Student: The target is a betaproteobacterial protein annotated as histone acetyltransferase HPA2, possibly just one domain of it. Where does our 80-residue minibinder sit?

Target sequence: MNEYFVAPLNKTQHQTEHFDCATPALNQWLRNTAGQHQDKGISRTFVLACDDTPQVIRGYYALAIRQMIATATLPIEFSKRLPREVPALTLARLAICRTLQGRGLGEFLLYDALWRAKEASNQVGGALLFVDAKEAQAASFYAQYGFKPMPESPLTLAIALSKIT

Starting binder: SNEENQALIKITKGKIERVKRNIAVVLRRMERLSKKRGARKDDKEEMEESKDEATALKLYLKVLLYRLSVYQRRVRLLAR

Co-folded model of the target and the binder:
């Protein structure tokens, strides 16, 4: 059966050298940095693969801890019943290989990231998941899933993990 | 293990049914609010909160359906 699935990055299994999402910085980060940061506990990388070619990376995302967030900087709908500062996570990167873009696979990765962030929050806390969009089109993608822009930084968006129940 | 995946399937299906019921409750609340005459400030705020709640519940439902597919895939792979 030829299905897509998501797995933690494994440098001995997954081929990072040929990944191409048409954004050189994202290609280079996966190739040169993702494994090092994972080994050092800086971030965790998860890859999209297909059952028939599990070693080929077809997309990836990274999750990391974000610094404590001043609640006053949040949209008003997030700030109710929160202390002055709250812990958060960030969806640091999300990329789909060039030949598979536009097929809903970014959405597939986003659902996996949301689930994994929710699970982490249930174990150790983390009230919000942040994403930093590069431009308005990327921000619009996240906004359609309920991410809300920060009032003073509209390309930074967040969603409340505690409110998804 | 396959026992763990089957338990996760059962739990996830239960959560899916609960979320569907919660969505229905929120949608009925929104219907009632839309029928009130002379919309008050508090009613307008409750409508907006209900819209946000419905959006969050629908997203969670999609995430749960995704997770169900993951657990079902694992069961198929272990049955080989």
């Amino acid at each position: 059966m030829n299905e897509y699935f998501v797995a933690p990055l494994n440098k001995t299994q997954h081929q990072t050298e040929h990944f191409d999402c048409a954004t050189p910085a994202l290609n280079q980060w996966l190739r040169n940095t993702a494994g090092q940061h994972q080994d050092k506990g800086i971030s965790r990388t998860f890859v999209l693969a297909c059952d028939d070619t599990p070693q080929v990376i077809r997309g990836y995302y990274a999750l990391a801890i974000r610094q404590m967030i001043a609640t006053a900087t949040l949209p008003i709908e997030f700030s109710k019943r929160l202390p002055r500062e709250v812990p958060a996570l960030t969806l640091a990167r999300l990329a789909i290989c060039r030949t598979l873009q536009g097929r809903g696979l970014g959405e597939f990765l986003l659902y996996d990231a949301l689930w994994r962030a929710k699970e982490a929050s249930n174990q150790v806390g983390g009230a919000l998941l942040f994403v930093d969009a590069k431009e308005a089109q990327a921000a619009s993608f996240y906004a359609q899933y309920g991410f809300k822009p920060m009032p003073e930084s509209p390309l930074t968006l967040a969603i409340a993990l505690s409110k998804i129940t | 293990s396959n026992e763990e995946n089957q338990a996760l399937i059962k739990i996830t299906k239960g959560k899916i049914e609960r979320v569907k019921r919660n969505i229905a409750v929120v949608l009925r609340r929104m219907e009632r609010l839309s029928k009130k005459r002379g919309a008050r400030k508090d009613d307008k705020e409750e409508m907006e909160e209900s819209k946000d709640e419905a959006t969050a519940l629908k997203l969670y439902l999609k995430v749960l359906l995704y997770r169900l597919s993951v657990y079902q895939r694992r069961v198929r792979l272990l049955a080989r």

Tutor: Its second helix lies across the target helix bearing Phe108, Tyr111, Asp112, Leu114 and Trp115. Nearby are the target's Tyr145, its terminal Ile164 and Thr165, and the charged Glu3, Asp51 and Lys148. All structures and outcomes here come from a structural model, so they are plausible but untested predictions.

Student: What does the first trial, K15F, do?

Tutor: It is predicted to bind far worse, with no reliable pose. Lys15, in the binder's first helix, has no lasting target contact, so the contacts offer no explanation. The starting design remains the incumbent, our best so far.

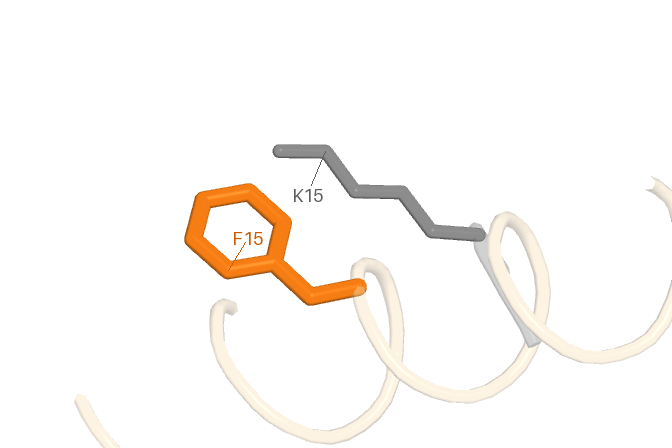
K15F overlaid on the earlier pose, with the old side chain gray and the new one orange; target residues, blue in these close-ups, are too distant to appear. Only one of the repeated predictions is pictured each time, with dashes for its possible hydrogen bonds; some don't hold up in repeat predictions, and the text doesn't count them.

Student: What about S50T with Y71F, both in the second helix?

Tutor: The pair is predicted to be beneficial and becomes the incumbent. Position 50 stays clear of the target, while Phe71 rests against the target's Trp115, which Tyr71 only grazes. The binder's Tyr66 also reaches Trp115, Val63 meets Ile164, and Tyr60 hydrogen-bonds to Thr165, although Arg67 loses its salt bridge to Asp112. Closer packing may help, but neither replacement can be credited alone.

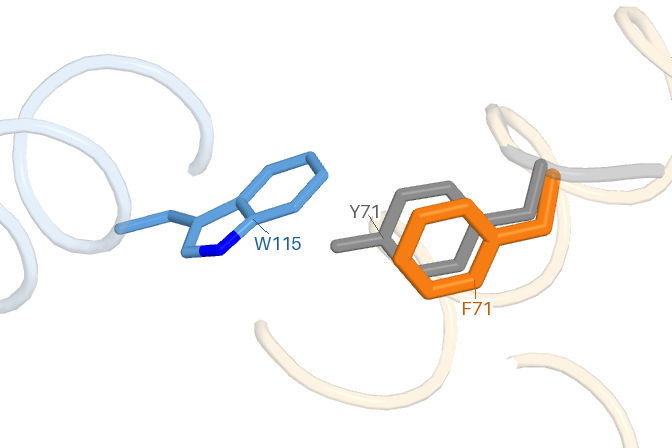
Y71F beside the target's Trp115.

Student: And K15F on this new incumbent?

Tutor: The design is predicted to bind far worse and again has no dependable pose. Lys15 only brushes the target's Thr165 here. Perhaps a bulky, uncharged ring disturbs the binder's own helices, but that is a guess.

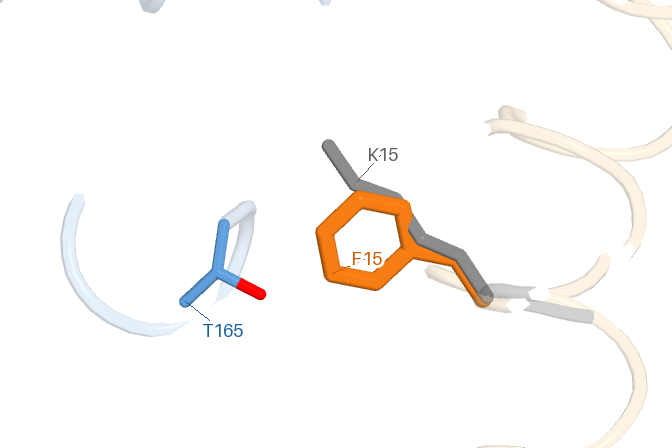
K15F overlaid on the earlier pose, near the target's Thr165.

Student: How do A56Q and R67M fare together?

Tutor: They are predicted to be neutral, and neither is kept. Gln56 lies against the target's Lys163 as alanine does, and Met67 covers Trp115 as arginine does, while the binder's Leu59 loses touch with Ile164. The long hydrocarbon stretch shared by arginine and methionine may be what suits the tryptophan ring.

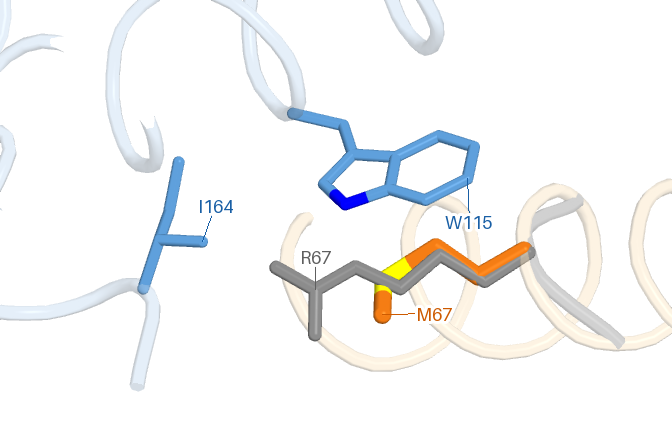
R67M with the target's Trp115 and Ile164.

Student: What happens with V63T and R73V?

Tutor: This combination is predicted to be strongly deleterious, leaving no trustworthy pose. In the incumbent, Val63 nestles among the target's Tyr111, Leu114 and Ile164, where threonine would introduce a hydroxyl into greasy surroundings. Arg73 lies on the target's Phe5 and forms a salt bridge with Asp51, which valine cannot do. Either change could be responsible.

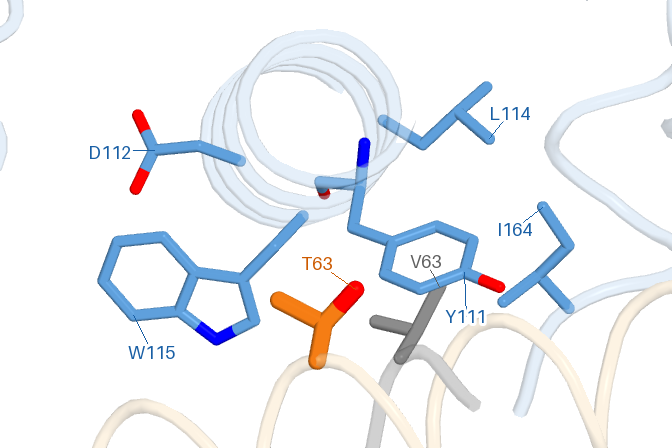
V63T among the target's Tyr111, Asp112, Leu114, Trp115 and Ile164.

Student: And K15L with R73S?

Tutor: Binding is predicted to be much worse, and the model finds no convincing placement. Serine lacks the reach and charge that Arg73 offers the target's Phe5 and Asp51. However, leucine also removes Lys15, at the edge of the target's Thr165, and replacing that lysine alone is already costly in the predictions. Arg73's own importance remains uncertain.

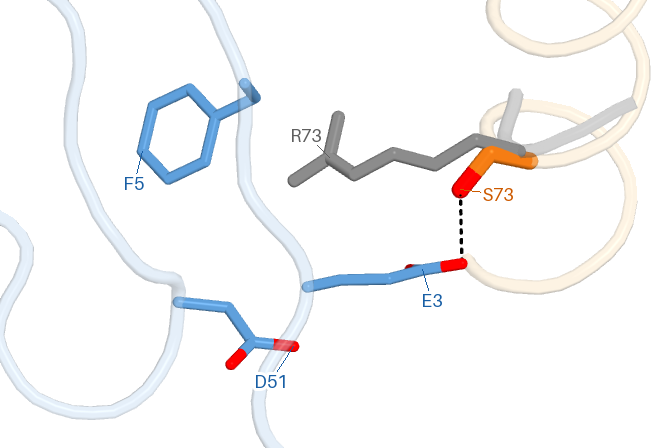
R73S near the target's Glu3, Phe5 and Asp51.

Student: What does the trial of D52F and R76L show?

Tutor: The variant is predicted to bind far worse. Asp52 sits near the target's like-charged Glu77 but pairs with Lys148, and Arg76 pairs with Glu3. Both salt bridges disappear. Leu76 makes no stable contact, while Phe52 presses against the target's Glu77, Phe78, Lys148, Ile159, Ala160 and Lys163.

The binder also shifts. Its Lys15 gains a salt bridge to Glu119 and its Asn22 hydrogen-bonds to Thr165, but Ala56 leaves Lys163, Leu59 leaves Ile164, and Tyr60 loses a hydrogen bond to Thr165. The new contacts apparently fail to repay those losses.

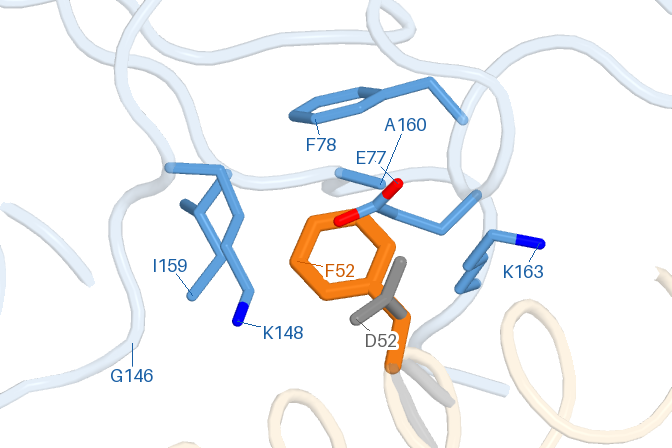
D52F, with the old binder overlaid on the new pose, beside target residues including Glu77, Phe78, Lys148 and Ile159.

Student: What about Y60D?

Tutor: It is predicted to bind better, so Asp60 joins Thr50 and Phe71 in the incumbent. Like tyrosine, aspartate touches the target's Ile164 and Thr165 and hydrogen-bonds to Thr165, backbone included. The differences lie elsewhere: the binder's Lys15 now settles against Thr165, and Arg67 hydrogen-bonds to that residue's backbone. A shorter side chain may let these neighbors close around the target's tail.

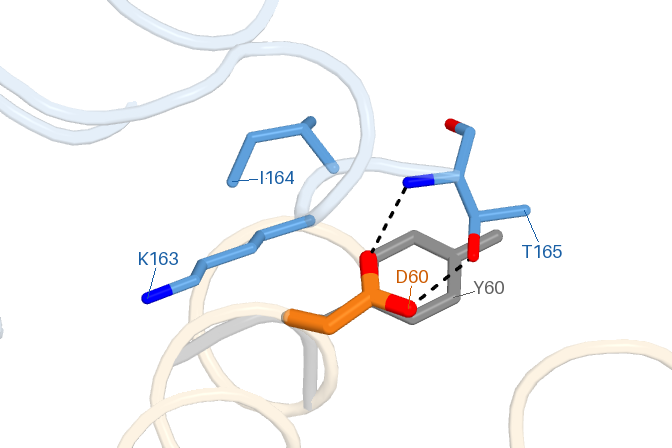
Y60D beside the target's Lys163, Ile164 and Thr165.

Student: How does L59Q do?

Tutor: The replacement is predicted to be highly deleterious, with no credible pose. Leu59 fills a hydrophobic hollow lined by the target's Tyr111, Leu114, Tyr145 and Ile164. Glutamine's amide would probably give up water there without finding adequate hydrogen-bond partners.

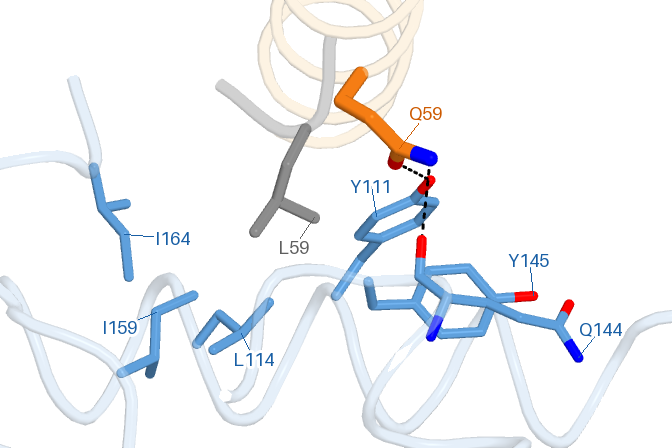
L59Q among target residues including Tyr111, Leu114, Tyr145 and Ile164.

Student: And L59F combined with D60N?

Tutor: Together they are predicted to bind much worse. Phe59 keeps leucine's partners and also reaches the target's Leu110 and Ile159. Asn60 retains the hydrogen bonds to Thr165 but no longer nestles against it, and the binder's Lys15 gains a bond to its backbone. The ring may crowd the hollow, or aspartate's charge may be missed. Either way, extra contacts need not mean a better fit.

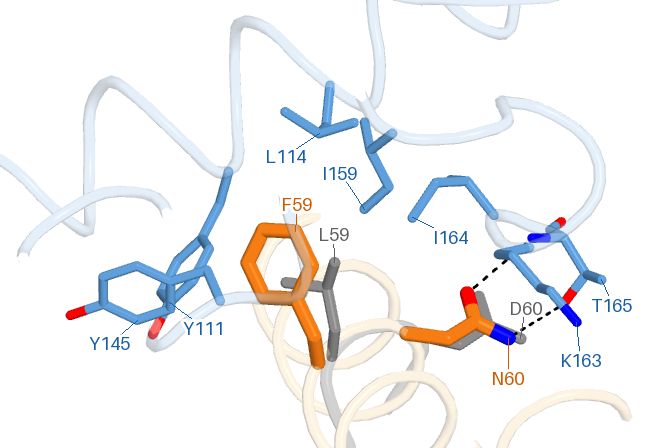
L59F and D60N with target residues including Tyr111, Leu114, Tyr145, Ile164 and Thr165.

Student: What does D60H do by itself?

Tutor: It is predicted to bind worse. Histidine preserves the contact and hydrogen bonds with the target's Thr165 but loses Ile164, and the binder's Lys15 comes away from Thr165. Since every residue tried at 60 makes those hydrogen bonds, aspartate's advantage presumably lies in its size or charge.

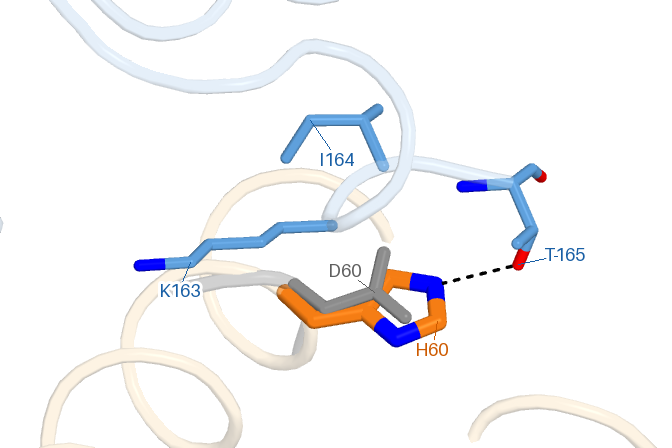
D60H beside the target's Lys163, Ile164 and Thr165.

Student: What about K62M?

Tutor: This one is predicted to be neutral, so Lys62 stays. Both side chains lie against the target's Tyr111, suggesting that the contact uses lysine's hydrocarbon stem more than its charge.

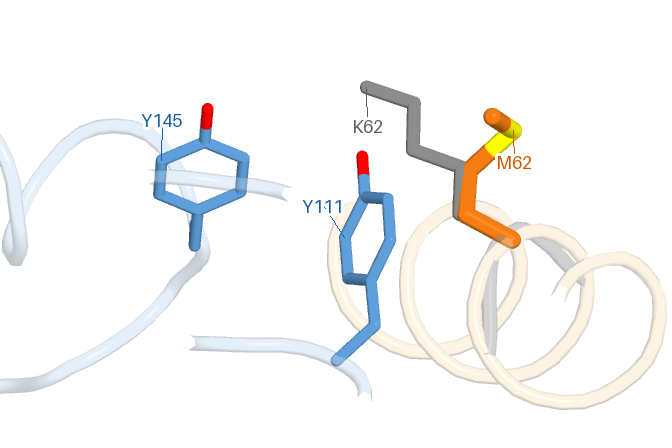
K62M near the target's Tyr111 and Tyr145.

Student: And L59E?

Tutor: Glutamate is predicted to be severely deleterious, and no reliable pose emerges. It would bury a negative charge where leucine meets the target's Tyr111, Leu114, Tyr145 and Ile164. Given the similar result with uncharged glutamine, polarity itself seems to be the problem.

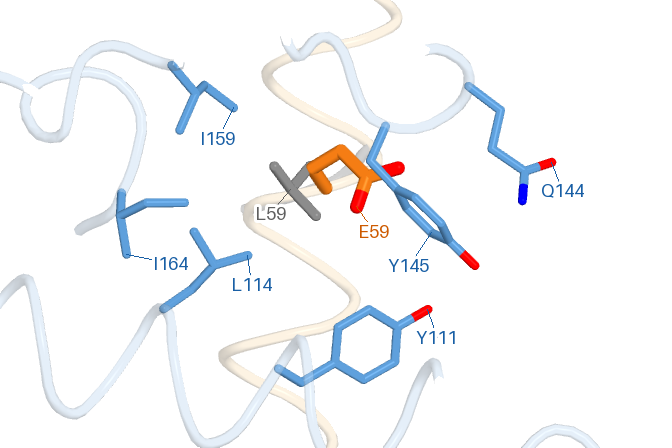
L59E overlaid on the earlier pose, among target residues including Tyr111, Leu114, Tyr145 and Ile164.

Student: How does R76K compare?

Tutor: It is predicted to bind about as well as the incumbent and is not adopted. Lysine maintains the salt bridge to the target's Glu3, although the binder's Arg73 loses its own bridge to that residue. Either positive side chain seems adequate at 76.

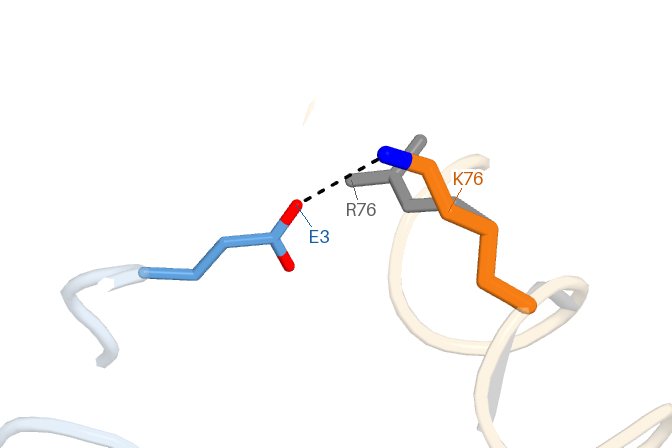
R76K with the target's Glu3.

Student: What happens with F71Y?

Tutor: Restoring tyrosine is predicted to be neutral, and Phe71 stays. Both rings now rest on the target's Trp115, so the hydroxyl seems to matter little. That cautions against crediting the earlier paired gain to Y71F, though position 60 has changed since then.

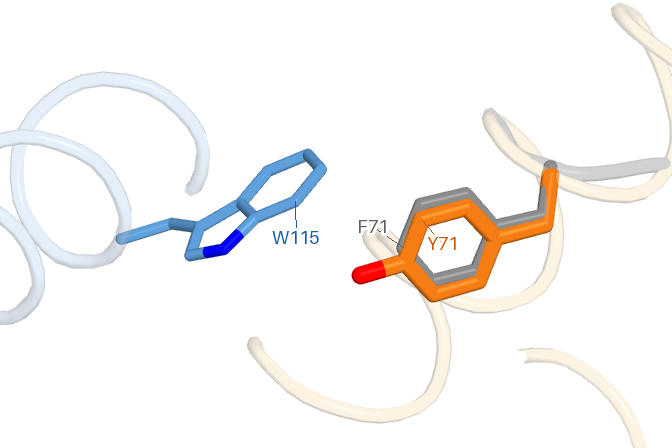
F71Y beside the target's Trp115.

Student: Which design is best overall?

Tutor: The incumbent carrying S50T, Y60D and Y71F. It is predicted to bind far better than the starting design, and its modelled interface is confident.

Final binder: SNEENQALIKITKGKIERVKRNIAVVLRRMERLSKKRGARKDDKEEMEETKDEATALKLDLKVLLYRLSVFQRRVRLLAR

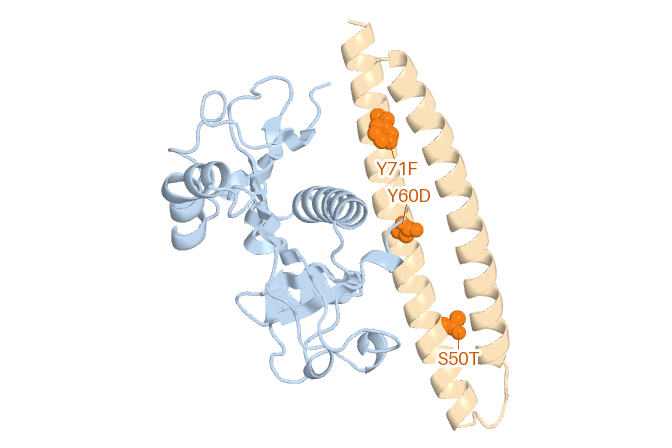
The final complex, with the target pale blue, the binder pale orange and the side chains that differ from the start as orange spheres.

Student: So what does this target want from a binder?

Tutor: The predictions favor a hydrophobic center, with the binder's Leu59 and Val63 against the target's Tyr111, Leu114 and Ile164. Tyr66, never varied, covers the target's Phe108, Tyr111 and Trp115 and hydrogen-bonds to Asp112. Val70 and either aromatic ring tried at 71 also meet Trp115, while long side chains suit 62 and 67, apparently with or without charge.

Around that center, they favor Asp60 at the target's tail, with Lys15 and Arg67 alongside. The best design also pairs its Asp52 with Lys148, Arg73 with Asp51 and Glu3, and a positive residue at 76 with Glu3.

The clearest things to avoid are polar residues at 59, phenylalanine at 15 and histidine at 60. The predictions also disfavor Phe59, Asn60, Thr63, Leu15 and removing the charges at 52, 73 or 76, but that evidence comes only from paired replacements.